Scientist: This site on a bacterial metallopeptidase family protein combines a helix bearing charged and nonpolar side chains, a hydrophobic strand, and a loop with exposed backbone. How does a nanobody satisfy such different chemistries at once?

The target is: MTPEEFEKLVGKAVKSLPKFFKSKMQNVIVVIAEAPDRAQLRRFGRNLLGLYEGVPLLDRGAGYSGAMPDKITIFKNNIEERCSGVDEIEAEVRHVVMHEIAHHFGIDDDELHQKGLY

The starting nanobody is: QVQLVESGGGLVQAGGSLRLSCAASGFTFSDYSMAWYRQAPGKQRELVAAIAQDPNTDYADFVKGRFTISRGNAKNTVYLQMNSLSVEDTAVYYCATYVLDESGISKEYWGQGTQVTVSS

The predicted pose of the binder on its target:
């Protein structure tokens, strides 16, 4: 699909996330890339669907303020290769975002299952 | 149309100072965080400093109090005051922001960069 059509699906998927995950995203943005860059390919492989990136700060000055949000990147081409149609793409994007949030905040699979968030 | 244009780079001796500016247009400047990144040859781009809409700031560890990020909302400009420069600060410096679009996702915007060269 076109980049513009994919953007709308990602936005719809993010808006449809369970309240629990939306509450974790107050200083987290979602962006789209067509494919992983060379460094990301080396570290994570070519099948990367999403990636959470925070700001690595060892010295936070007067305290870490979160001046720049953390970022979840959705990799368009890899998502489309795994999916057959818009409904499956929307569901896959939702799953990828939830997975990245869960891993970043230390929410394990048992906790997700208990909350019914799959 | 979002544009970010950096200026103020140049050649400076070690121990010297430079002030970088980034003029922004095409979005409501005061609503968004702004950041400076840098990239030296053969290295990955790295965050230098960031400033929120609230005057909160963050700095990378290597800054060690030498740089100060600030913003002039009336001039739609973000600044980076760089003091006590060393050869390791030689890089192209980029201004960046994320602007939320109508779909609810953010788009990254980058300037073309300004070269800072520190001689020993």
């Amino acid at each position: 699909m076109t980049p513009e059509e994919f953007e709308k699906l990602v936005g719809k998927a993010v808006k449809s996330l369970p309240k629990f995950f939306k509450s974790k995203m107050q200083n987290v943005i979602v962006v789209i890339a067509e494919a992983p860059d060379r460094a990301q390919l080396r570290r994570f492989g070519r099948n990367l669907l999403g990636l959470y990136e925070g700001v690595p700060l060892l010295d936070r000055g007067a305290g870490y303020s979160g001046a720049m949000p953390d970022k979840i990147t959705i990799f368009k081409n890899n998502i489309e290769e795994r999916c057959s149609g818009v409904d499956e793409i929307e569901a896959e994007v939702r799953h990828v975002v939830m997975h990245e949030i869960a891993h970043h905040f230390g929410i394990d699979d048992d906790e997700l299952h208990q909350k019914g968030l799959y | 149309q979002v544009q970010l244009v950096e200026s103020g780079g140049g050649l400076v001796q070690a121990g010297g100072s430079l002030r970088l500016s980034c003029a922004a247009s095409g979005f409501t400047f005061s609503d968004y965080s702004m950041a400076w990144y840098r990239q030296a040859p053969g290295k990955q781009r790295e965050l230098v400093a960031a400033i929120a809409q609230d005057p909160n700031t963050d700095y990378a560890d290597f800054v060690k109090g030498r740089f100060t990020i600030s913003r002039g909302n009336a001039k739609n400009t973000v600044y980076l005051q760089m003091n006590s420069l060393s050869v390791e600060d030689t890089a192209v410096y980029y201004c960046a922001t994320y602007v939320l679009d109508e779909s609810g996702i953010s788009k990254e915007y980058w300037g073309q960069g300004t070269q800072v060269t520190v001689s020993s």

Colleague: We can compare mutants, each made from the current lead. Every structure and binding outcome here is computed rather than measured. Residues are numbered sequentially along each chain, not by an antibody scheme.

Scientist: In the binder's CDR3, Asp101 sits close to Glu7 on the target helix. What does Asp101→Asn do?

Colleague: The mutant is predicted to bind far more tightly and becomes the current lead. Asn101 hydrogen-bonds to Glu7. The amide probably replaces repulsion between two negative charges with an attraction, while keeping much the same shape.

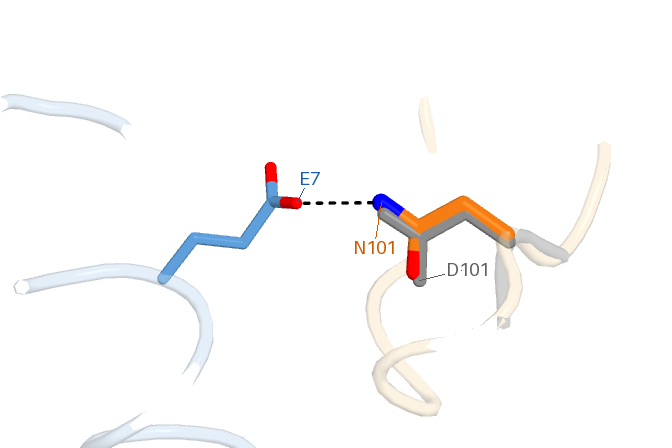
Asp101→Asn beside target Glu7, with the old side chain gray, the new one orange and target residues blue. Dashes in these pictures mark polar contacts in a single prediction; some don't hold up in repeat predictions, and the text doesn't count them.

Scientist: Glu108, also in CDR3, forms a salt bridge with target Lys71. What about Glu108→Gln?

Colleague: Computed binding is about the same, so Glu108 stays. Gln108 makes no lasting target contact, while binder Tyr98 gains a hydrogen bond to Lys71 and contact with target Val31. Either the bridge contributes little or those gains offset its loss.

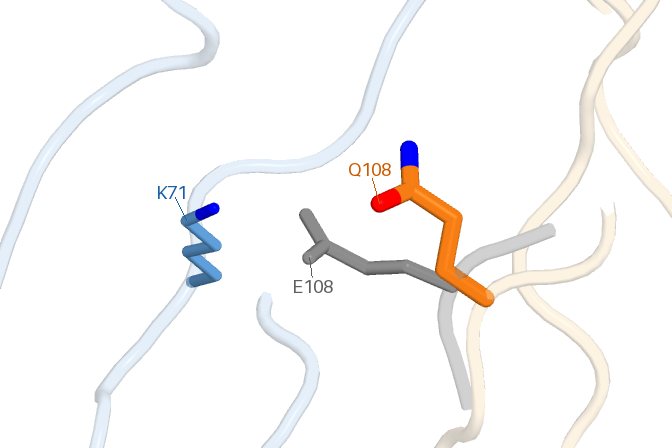
Glu108→Gln, shown with target Lys71.

Scientist: Binder Ser106 lies against Ile29 on the target strand and shares a backbone hydrogen bond with its neighbor Val30. How does Ser106→Glu fare?

Colleague: It is predicted to bind far worse. Glu106 still touches Ile29, but the backbone bond is gone, and binder Ile105 loses target Ile32. A long, charged side chain probably disturbs the close fit along this nonpolar strand.

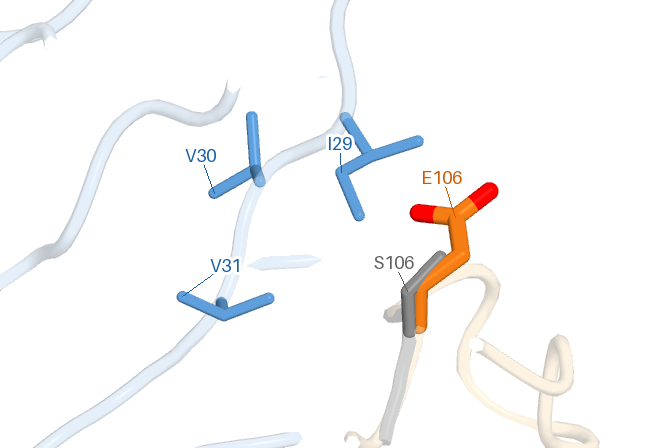
Ser106→Glu beside target Ile29, Val30 and Val31.

Scientist: In CDR1, Ser33 hydrogen-bonds to the backbone of Ala67 in the target loop. What happens with Ser33→Gly?

Colleague: Computed binding goes down. Glycine only grazes Ala67 and has no hydroxyl to offer, so the missing hydrogen bond is the likely cost.

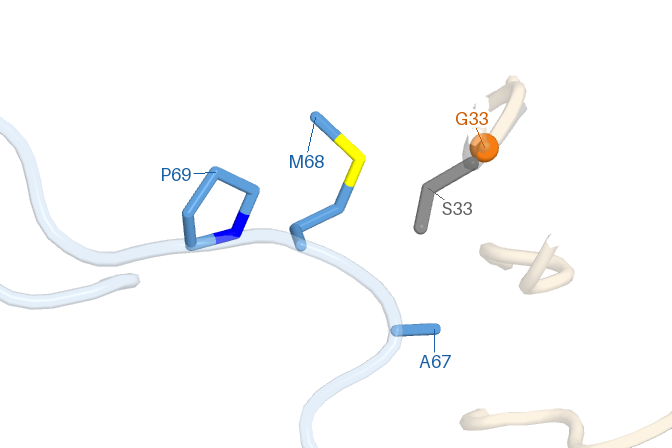
Ser33→Gly with target Ala67, Met68 and Pro69.

Scientist: Ala52 in CDR2 rests against that same Ala67. And Ala52→Thr?

Colleague: That change is predicted to impair binding greatly. Thr52 still touches Ala67. Binder Leu47 loses target Val55, but that also happens with the neutral Glu108→Gln, so the contacts explain little. The branched side chain may crowd the loop.

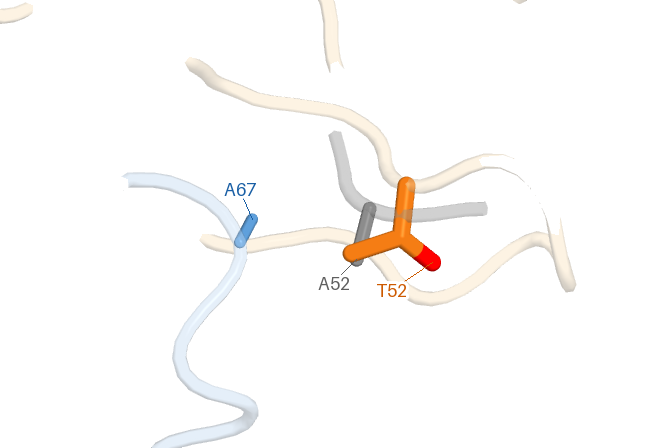
Ala52→Thr next to target Ala67.

Scientist: Binder Thr57 uses its backbone to hydrogen-bond with target Ser65. What does Thr57→Ser give?

Colleague: Predicted binding is essentially unchanged, and Thr57 stays. Serine keeps the backbone bond, which suggests that threonine's methyl group matters little. The salt bridge from binder Glu108 to target Lys71 drops out with no evident cost.

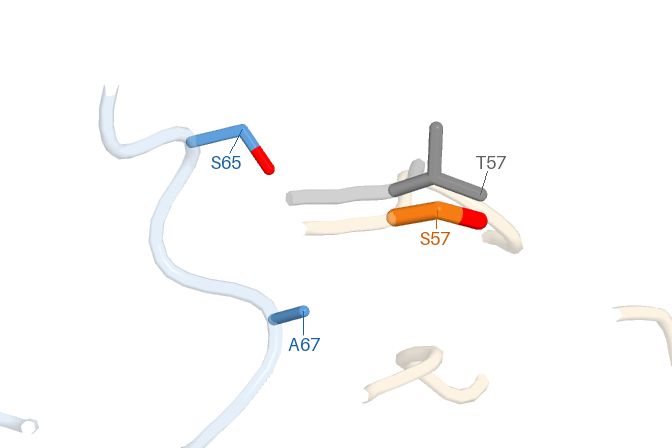
Thr57→Ser with target Ser65 and Ala67.

Scientist: Back at binder Ala52, against target Ala67, what about Ala52→Gly?

Colleague: This mutant is predicted to bind better and becomes the current lead. Gly52 hardly meets Ala67, but binder Asn56 now touches it and hydrogen-bonds to both the backbone and side chain of target Ser65. Removing the methyl probably lets CDR2 settle against the loop. The gain comes despite the loss of binder Glu108's salt bridge.

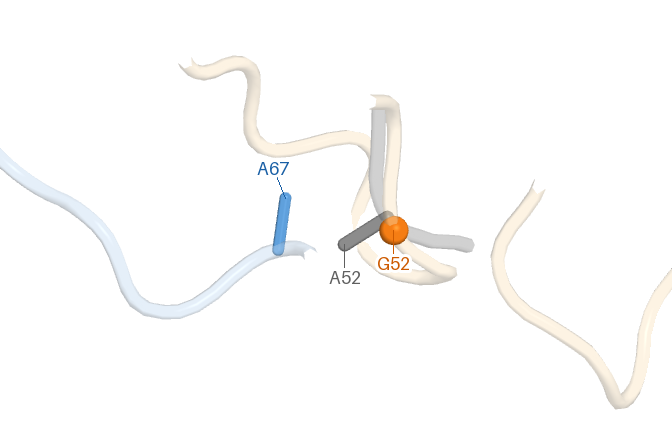
Ala52→Gly next to target Ala67.

Scientist: Binder Ser106 still touches target Ile29 and pairs with the Val30 backbone. How does Ser106→Ala compare?

Colleague: Computed binding goes up, and the change joins the current lead. Ala106 keeps both interactions, and its small nonpolar side chain probably suits Ile29 better than a hydroxyl does. Nearby, binder Tyr98 trades target Met68 and Lys71 for Pro69, and binder Glu108 regains its salt bridge.

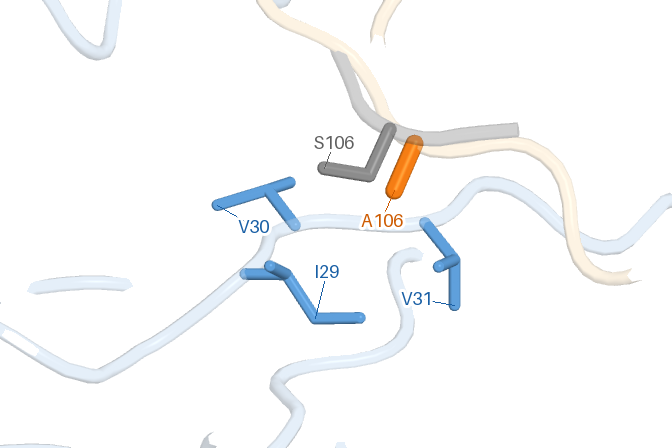
Ser106→Ala beside target Ile29, Val30 and Val31.

Scientist: Next door, binder Ile105 sits between the target's helix and strand, touching Glu7, Val10, Gly11, Val30 and Ile32. What does Ile105→Met do?

Colleague: It is predicted to bind more weakly. Methionine loses Gly11 while keeping the other contacts. Its flexible, unbranched chain probably fills this hollow less snugly, although it too is hydrophobic.

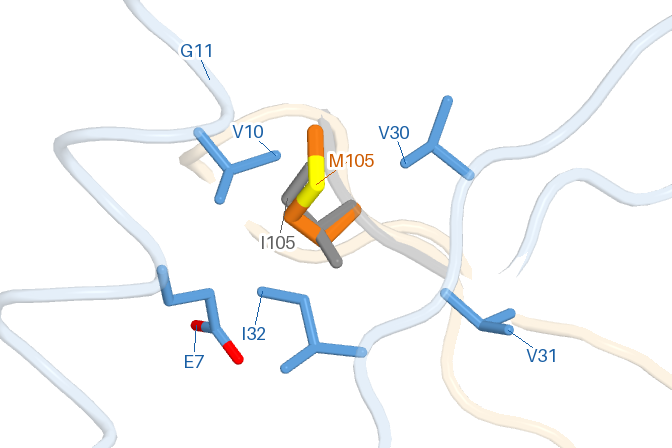
Ile105→Met among target Glu7, Val10, Gly11, Val30, Val31 and Ile32.

Scientist: And Ile105→His, in that same hollow?

Colleague: Computed binding falls sharply. Histidine retains only target Glu7 and Ile32, and binder Asn101 loses its hydrogen bond to Glu7. A flat, polar ring seems a poor match for the valines and may displace the neighboring stretch of CDR3.

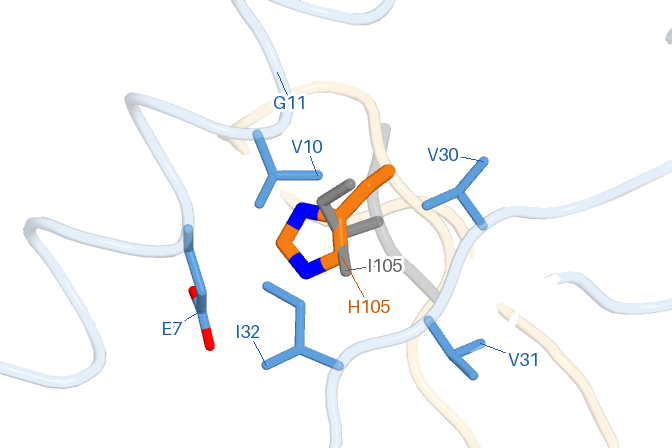
Ile105→His among target Glu7, Val10, Gly11, Val30, Val31 and Ile32.

Scientist: Binder Ser33 has its hydrogen bond to the target's Ala67 backbone. What follows from Ser33→Lys?

Colleague: The mutant is predicted to bind far more weakly. Lysine touches Ala67 and hydrogen-bonds to target Asn27 and the Gly66 backbone, but the original bond is lost. The new contacts probably cannot repay the cost of confining a long, charged side chain at the interface.

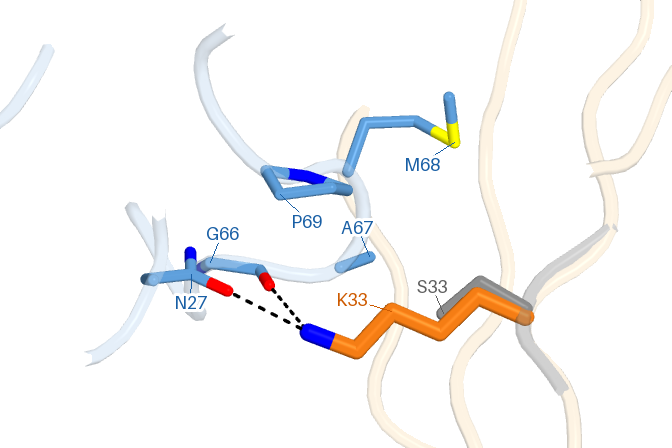
Ser33→Lys with target Asn27, Gly66, Ala67, Met68 and Pro69.

Scientist: Asp58 in CDR2 lies against target Tyr64 and Ser65. It hydrogen-bonds to the Ser65 side chain and the backbone of Ser65, Gly66 and Ala67. What about Asp58→Leu?

Colleague: That is predicted to impair binding. Leucine merely brushes target Val55 and Ala67, and binder Asn56 also loses its bond to the Ser65 side chain. A carboxylate can accept hydrogen bonds from a run of backbone amides and a hydrocarbon cannot, which likely explains the drop.

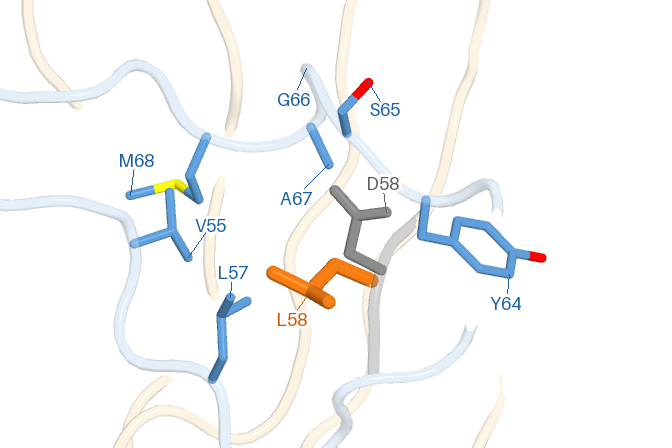
Asp58→Leu with target Val55, Leu57 and the loop from Tyr64 to Met68.

Scientist: Binder Gly52 has only a glancing contact with target Ala67. How does Gly52→Leu turn out?

Colleague: It is predicted to bind worse. Leucine makes no better contact with Ala67, and binder Asn56 no longer nestles against target Ser65 and Ala67. This position seems to serve best by leaving room. Shape may matter as well as size, since the smaller threonine carries a heavier predicted penalty, albeit against an earlier lead.

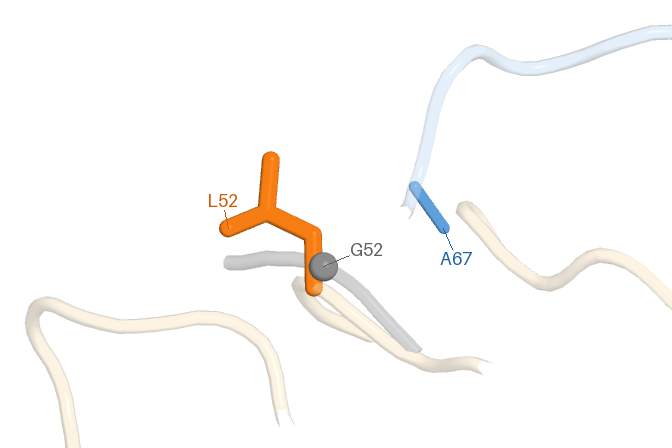
Gly52→Leu next to target Ala67.

Scientist: Tyr98 in CDR3 contacts target Ile29 and Pro69. What is the effect of Tyr98→Leu?

Colleague: Computed binding goes down. Leucine keeps Ile29 but exchanges Pro69 for target Met68. The broad aromatic ring probably spans the gap between strand and loop better.

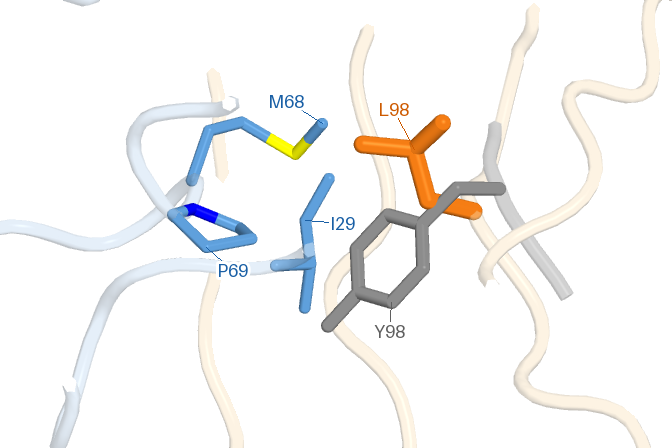
Tyr98→Leu with target Ile29, Met68 and Pro69.

Scientist: What about Ser33→Val, where the binder's hydroxyl bonds to the backbone of target Ala67?

Colleague: It is predicted to bind more weakly. Valine touches target Met68 but lacks the hydrogen bond, while binder Ala35 loses Met68 and binder Asp58 loses target Tyr64. Glycine, lysine and valine all forfeit the bond to Ala67, which points to a need for serine's small hydroxyl.

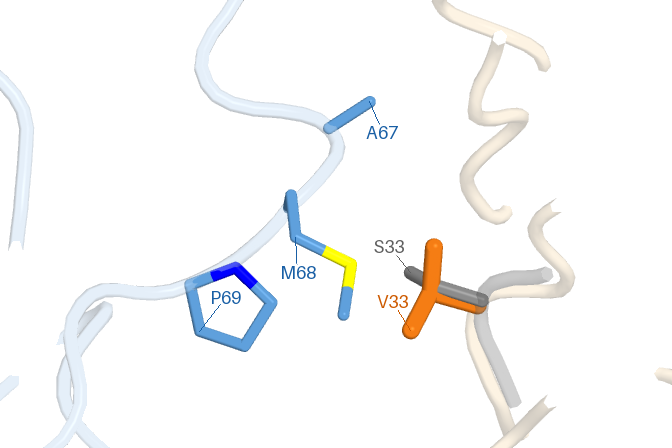
Ser33→Val with target Ala67, Met68 and Pro69.

Scientist: In the current lead, Glu108 touches target Val31 and Lys71 and makes a salt bridge to the latter. And Glu108→Leu?

Colleague: Computed binding holds about level, so Glu108 stays. Leucine finds no stable partner. Binder Tyr98 shifts from target Pro69 to Val31 and Met68, and binder Ile105 loses target Gly11. As with glutamine, the salt bridge appears dispensable.

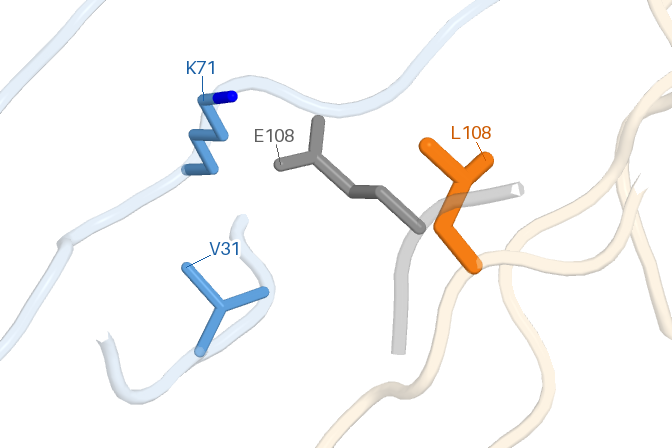
Glu108→Leu with target Val31 and Lys71.

Scientist: Binder Ala106 rests on target Ile29, with its backbone bonded to Val30. What does Ala106→Ile do?

Colleague: It is predicted to bind far worse. No reliable bound arrangement emerges, so its contacts cannot be described. A bulky, branched side chain may keep the backbones from pairing, which would agree with glutamate's result here.

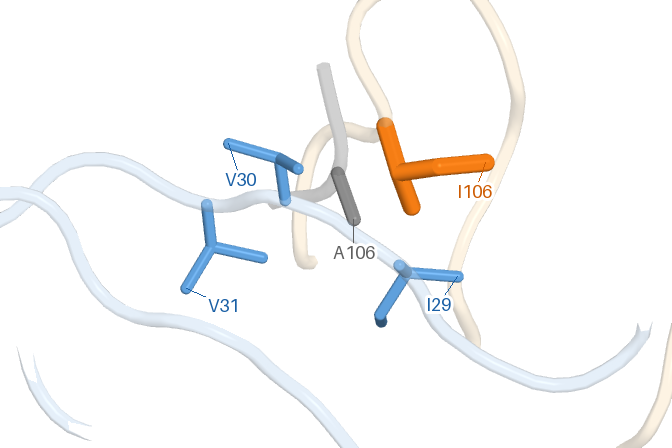
Ala106→Ile beside target Ile29, Val30 and Val31.

Scientist: Which design comes out best overall?

Colleague: The one carrying Asp101→Asn, Ala52→Gly and Ser106→Ala. It is predicted to bind far better than the start, and its interface is modelled with confidence.

Its sequence is: QVQLVESGGGLVQAGGSLRLSCAASGFTFSDYSMAWYRQAPGKQRELVAAIGQDPNTDYADFVKGRFTISRGNAKNTVYLQMNSLSVEDTAVYYCATYVLNESGIAKEYWGQGTQVTVSS

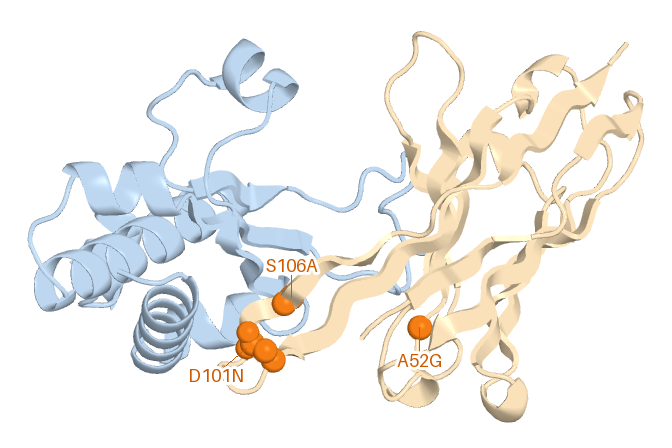
The whole final complex, with the target pale blue, the binder pale orange and the side chains that differ from the start as orange spheres.

Scientist: So what does this target want from a binder?

Colleague: Along the target's helix and strand, the predictions favor a CDR3 with a neutral hydrogen-bonding amide at 101, a branched hydrophobic isoleucine at 105, a small alanine at 106 and an aromatic tyrosine at 98. Against the target loop, they favor binder Ser33 and Asp58 for bonding to exposed backbone, with Gly52 leaving space. Binder position 57 tolerates serine, and 108 tolerates losing its charge.

They argue against a negative charge at binder position 101, side chains larger than alanine at 52 or 106, and a polar ring at 105. They also disfavor giving up the hydrogen bonds that 33 and 58 make to the target's backbone, even when the replacement finds other contacts.